# Reshaping a minibinder against a Sphingobacteriales sigma factor protein

Our target is an RNA polymerase sigma factor 70 region 4 type 2 domain-containing protein from Sphingobacteriales: MNYKSSSDKELLGYLKEGSQEAFTEIYNRYWKQMLAIAYTFSKDKSVSQDIVQEIFAKLWARQAELNIEYLNTYLGSAVRFSVFKLIYKQKRRLEIESQNVADELSTLTEEQIDTRFIQEYINKVVEDLPENCRMVFNYSRNYGLSTTEISMELGISKKTVEGYLTKGLKIIRLNLKNAMNLFLF

Our starting design is a two-helix minibinder of 71 residues: MIEEIIDQALKIQQISSQINRVKKKYKGGDPEDKEKFIKEKERLKKELVEAMAKLKELMIEEGEKEFEKEQ

Let's begin with the site. The binder's first helix lies along target Leu176, Met180, Gln119 and Arg141, while binder Glu3 and Asp7 form salt bridges with target Arg173. The second helix meets the target around Thr115 and Leu184.

All structures and binding outcomes here are computed predictions, not measurements. Each trial alters the best binder so far, which we call the reference, and is compared with it.

## Trial 1: Met52Leu/Met59Arg

On the second helix, Met52 rests against target Gln112 and Thr115, and Met59 against target Phe183 and Leu184. Now, when it comes to Met52Leu/Met59Arg, predicted binding gets better, and this becomes the reference.

The binder shifts, and Leu52 meets target Glu111 and Asp114. Arg59 forms a salt bridge with target Asp114, makes a backbone hydrogen bond with Asn72 and lies against Leu184 and Phe185. Pairing with the acid may outweigh having the target's positive Arg80 nearby, but we cannot credit either change alone.

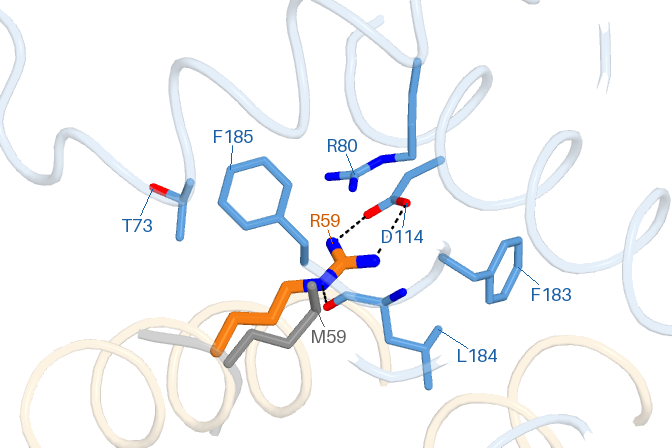
Met59Arg, with the old binder laid onto the new pose: old side chain gray, new one orange, and target residues including Arg80, Asp114 and Leu184 blue. Only one of the repeated predictions is pictured each time, with dashes for its possible hydrogen bonds; only those that persist from model to model count as bonds in the text.

## Trial 2: Lys56Tyr

Lys56, on the second helix, only grazes target Thr73. If the binder takes on Lys56Tyr, its engagement will likely be impaired, so lysine stays.

The tyrosine does settle against Thr73. That closer contact leaves the decline unexplained.

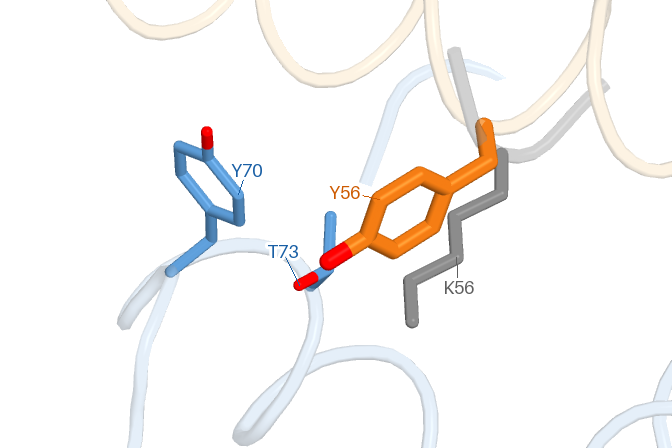
Lys56Tyr beside target Tyr70 and Thr73.

## Trial 3: Ile6Glu/Arg59His

Ile6, on the first helix, nestles among target Arg173, Leu176 and Lys177, while Arg59 pairs with target Asp114. For mutant Ile6Glu/Arg59His, predicted binding is greatly diminished. We keep the reference.

The variant cannot be placed reliably on the target. Glutamate probably brings charge into a greasy contact, and the shorter, mostly neutral histidine is unlikely to keep the salt bridge. Either or both could be responsible.

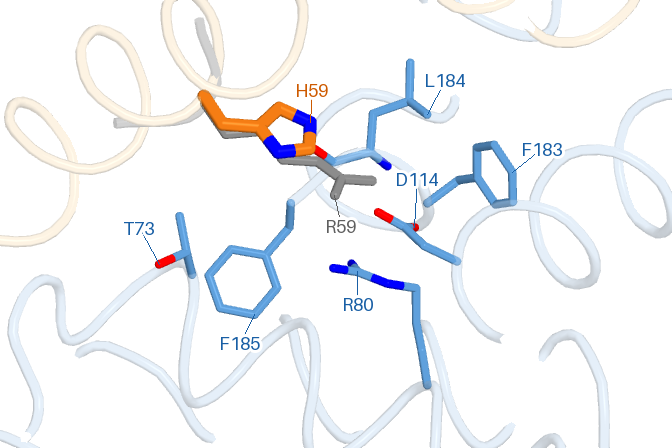
Arg59His laid onto the earlier design's pose, near target Arg80, Asp114 and Leu184.

## Trial 4: Phe67Tyr

Late in the second helix, Phe67 lies against target Ser5, Ser6, Ser7 and Arg29. With Phe67Tyr, predicted binding stays about where it was, and we keep phenylalanine.

Tyrosine retains those neighbors and adds hydrogen bonds to the backbone of target Ser5 and Ser7, while binder Ile5 loses target Leu184. The new bonds may merely replace bonds to water.

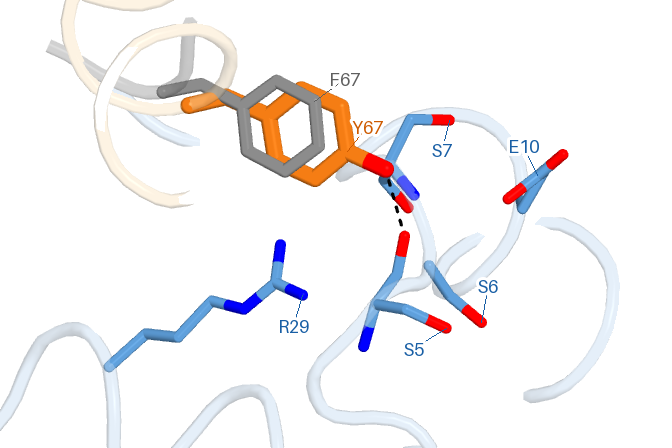
Phe67Tyr with target Ser5, Ser6, Ser7 and Arg29.

## Trial 5: Ala9Asp/Ile60Val

Ala9, on the first helix, brushes target Ile118 and Ile122. Ile60, on the second, leans on target Tyr70. If the binder takes on Ala9Asp/Ile60Val, engagement will likely be severely impaired. Neither change is kept.

No dependable bound arrangement emerges. Burying aspartate beside two isoleucines is a plausible cause, although shortening residue 60 could contribute.

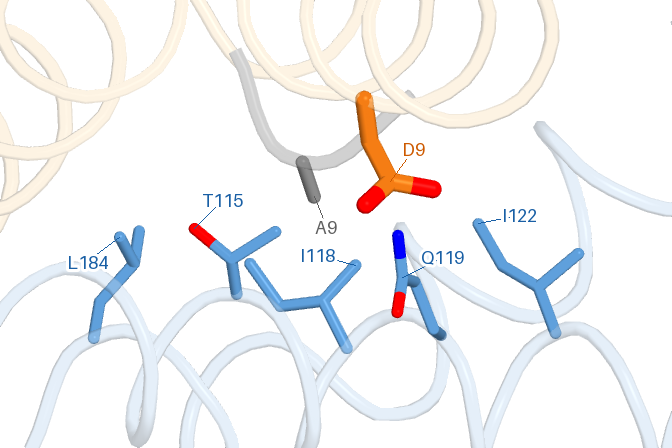
Ala9Asp near target Ile118, Gln119 and Ile122.

## Trial 6: Glu3Asp

Glu3, early in the first helix, pairs with target Arg173. For mutant Glu3Asp, modelled binding is essentially preserved, and the reference stands.

The shorter acid forms its salt bridge with target Lys177 instead. Apparently either positive partner will serve.

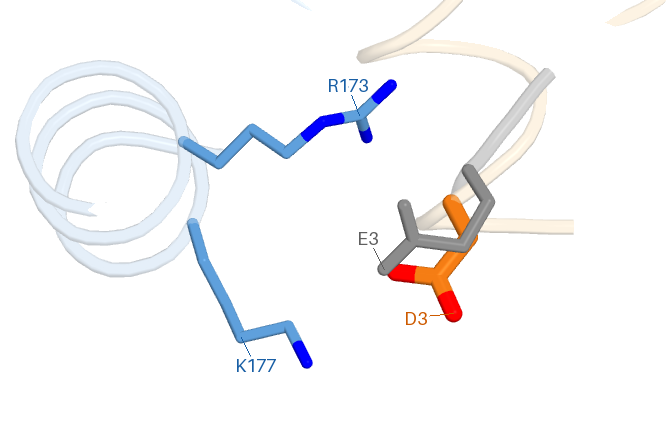
Glu3Asp with target Arg173 and Lys177.

## Trial 7: Gln13His

In the reference, Gln13 sits midway along the first helix against target Ile122. When it comes to Gln13His, predicted binding gets better, and we carry it forward.

Histidine touches target Gln119, Ile122 and Phe137, and hydrogen bonds with Asn123 and Arg141. Its ring probably suits this partly polar pocket by offering both a flat packing face and nitrogens for hydrogen bonding.

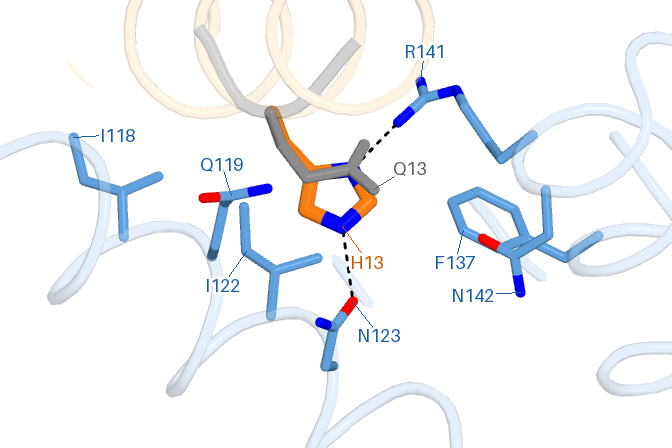
Gln13His among target Gln119, Ile122, Asn123, Phe137 and Arg141.

## Trial 8: Glu68Asp

Glu68, on the second helix, has no lasting contact with the target. If the binder takes on Glu68Asp, engagement will likely be preserved. The reference is unchanged.

Aspartate finds no partner either, which is consistent with a position outside the interface.

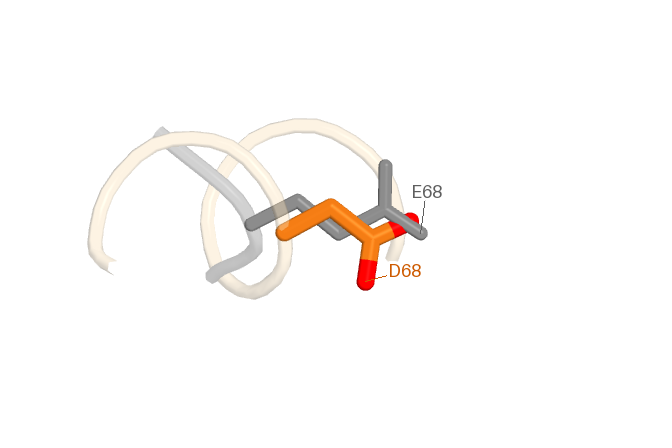
Glu68Asp, with no target residue close enough to draw.

## Trial 9: Arg59Ala/Glu64Arg

Besides pairing with target Asp114, Arg59 now hydrogen bonds to the backbone of target Phe183 and Phe185. Glu64, farther along the helix, skims target Tyr70. For mutant Arg59Ala/Glu64Arg, predicted binding is diminished, and we keep neither change.

Ala59 retains only target Leu184, and Arg64 has no stable partner. Binder Lys56 takes over the salt bridge, but binder Ile12, Ile60 and Phe67 each lose a contact. Losing the Arg59 network is a likely cause, though this pair doesn't isolate it.

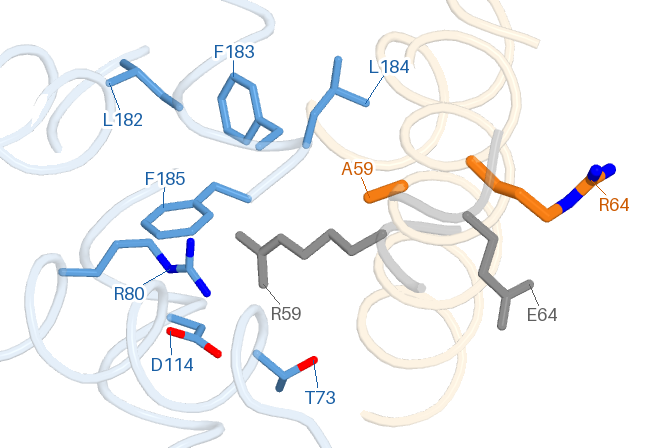
Arg59Ala/Glu64Arg with target Asp114, Phe183, Leu184 and Phe185.

## Trial 10: Leu10Met

On the first helix, Leu10 fits against target Leu169, Arg173 and Leu176. With Leu10Met, computed binding stays roughly where it was, so leucine remains.

Methionine touches target Ile172 and Leu176. This patch seems to accept either hydrophobic shape.

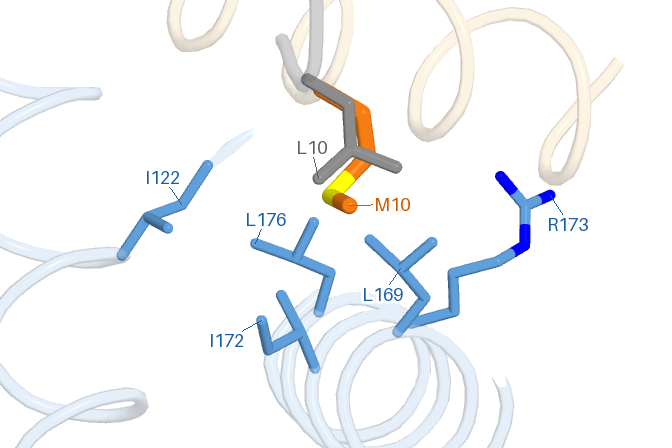
Leu10Met among target Leu169, Ile172, Arg173 and Leu176.

## Trial 11: Ser16Val

Ser16, also on the first helix, meets target Gln119. If the binder takes on Ser16Val, engagement will likely be much the same. We keep serine.

Valine meets the same glutamine, suggesting that its extra nonpolar surface has little to gain here.

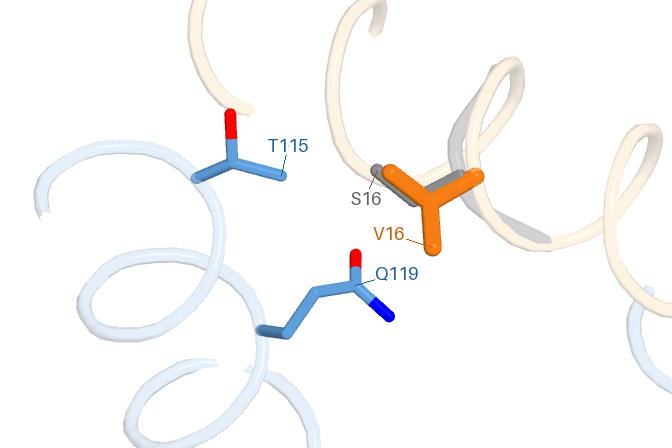
Ser16Val beside target Thr115 and Gln119.

## Trial 12: Glu62Ser

Glu62, on the second helix, rests on target Leu184. For mutant Glu62Ser, predicted binding is largely preserved, and the reference holds.

Serine scarcely reaches that leucine, and binder Arg59 stops packing against target Phe185. Both contacts appear dispensable.

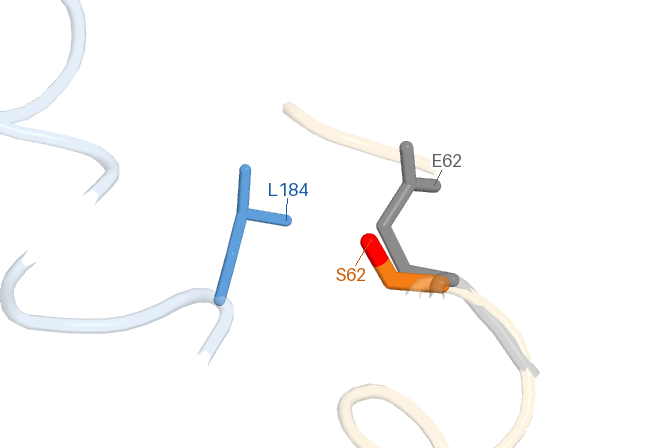
Glu62Ser beside target Leu184.

## Trial 13: Glu62Gly/Gln71Glu

We return to Glu62, against target Leu184, and add the terminal Gln71, which lightly touches target Lys4 and Ser5. When it comes to Glu62Gly/Gln71Glu, expected binding hardly moves. Neither change is carried forward.

Neither new residue holds a target contact, and binder Phe67 loses target Ser5 and Ser6. These peripheral contacts probably contribute little.

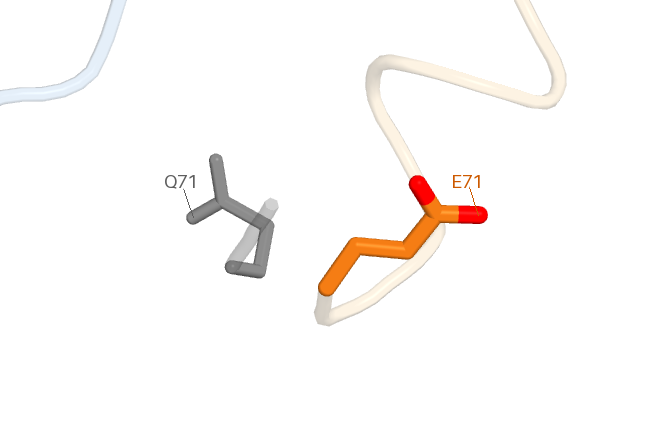
Gln71Glu, with the old binder laid onto the new pose and no target residue close enough to draw.

## Trial 14: Gln14Ala

Gln14, on the first helix, lies against target Arg141. If the binder takes on Gln14Ala, engagement will likely be preserved. Glutamine stays.

Alanine still touches that arginine, so the amide seems unnecessary.

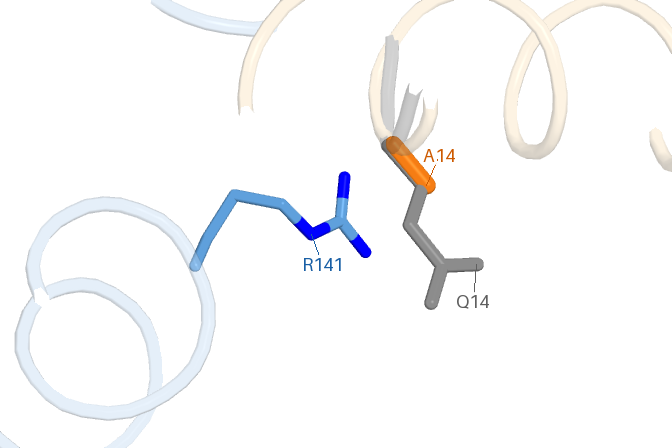
Gln14Ala beside target Arg141.

## Trial 15: Ala9Leu

In the current reference, Ala9 on the first helix contacts target Phe183. For mutant Ala9Leu, predicted binding is enhanced, giving us a new reference.

Leucine spans target Ile118, Leu176 and Phe183, although binder Ile5 loses its contact with Phe183. It probably fills a hydrophobic hollow that alanine leaves partly empty. That also fits the steep predicted loss in the variant carrying aspartate here.

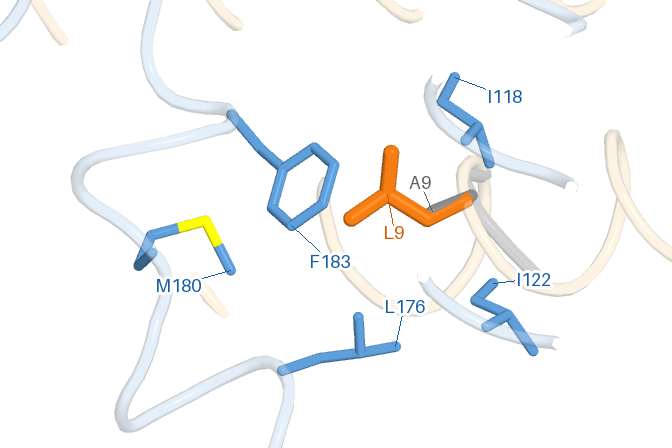
Ala9Leu among target Ile118, Leu176 and Phe183.

## Ala9Leu/Gln13His/Met52Leu/Met59Arg together

Our best design, predicted to bind far better than the start, is: MIEEIIDQLLKIHQISSQINRVKKKYKGGDPEDKEKFIKEKERLKKELVEALAKLKELRIEEGEKEFEKEQ

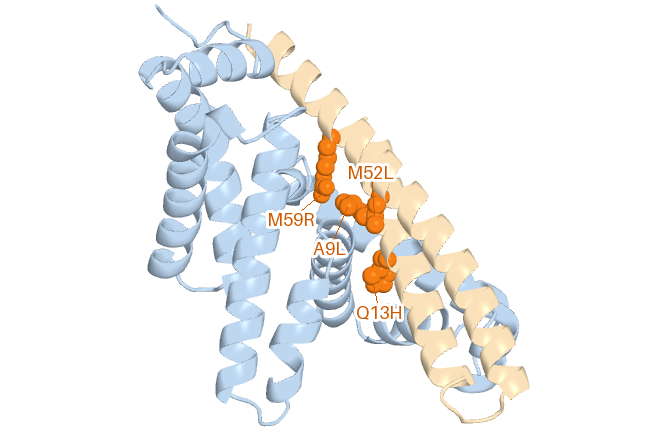
The whole final complex, target pale blue and binder pale orange, with side chains that differ from the start as orange spheres.

So what does this target want? On the binder's first helix, the predictions favor hydrophobic side chains at positions 6, 9 and 10, gathered around target Leu176. Leucine outdoes alanine at 9, and either leucine or methionine serves at 10. At 13 they favor histidine, which both packs and hydrogen bonds. Acids at 3 and 7 complement the target's nearby positive charges.

On the second helix, they favor arginine at 59, reaching target Asp114 and the backbone of the target's tail, together with leucine at 52, though neither is tested alone. The changes tried at binder positions 14, 16, 62, 67, 68 and 71 make little predicted difference.

The predictions argue against tyrosine at 56. With the caution that paired changes require, they also argue against acids at 6 or 9, and against giving up the long, positive side chain at 59.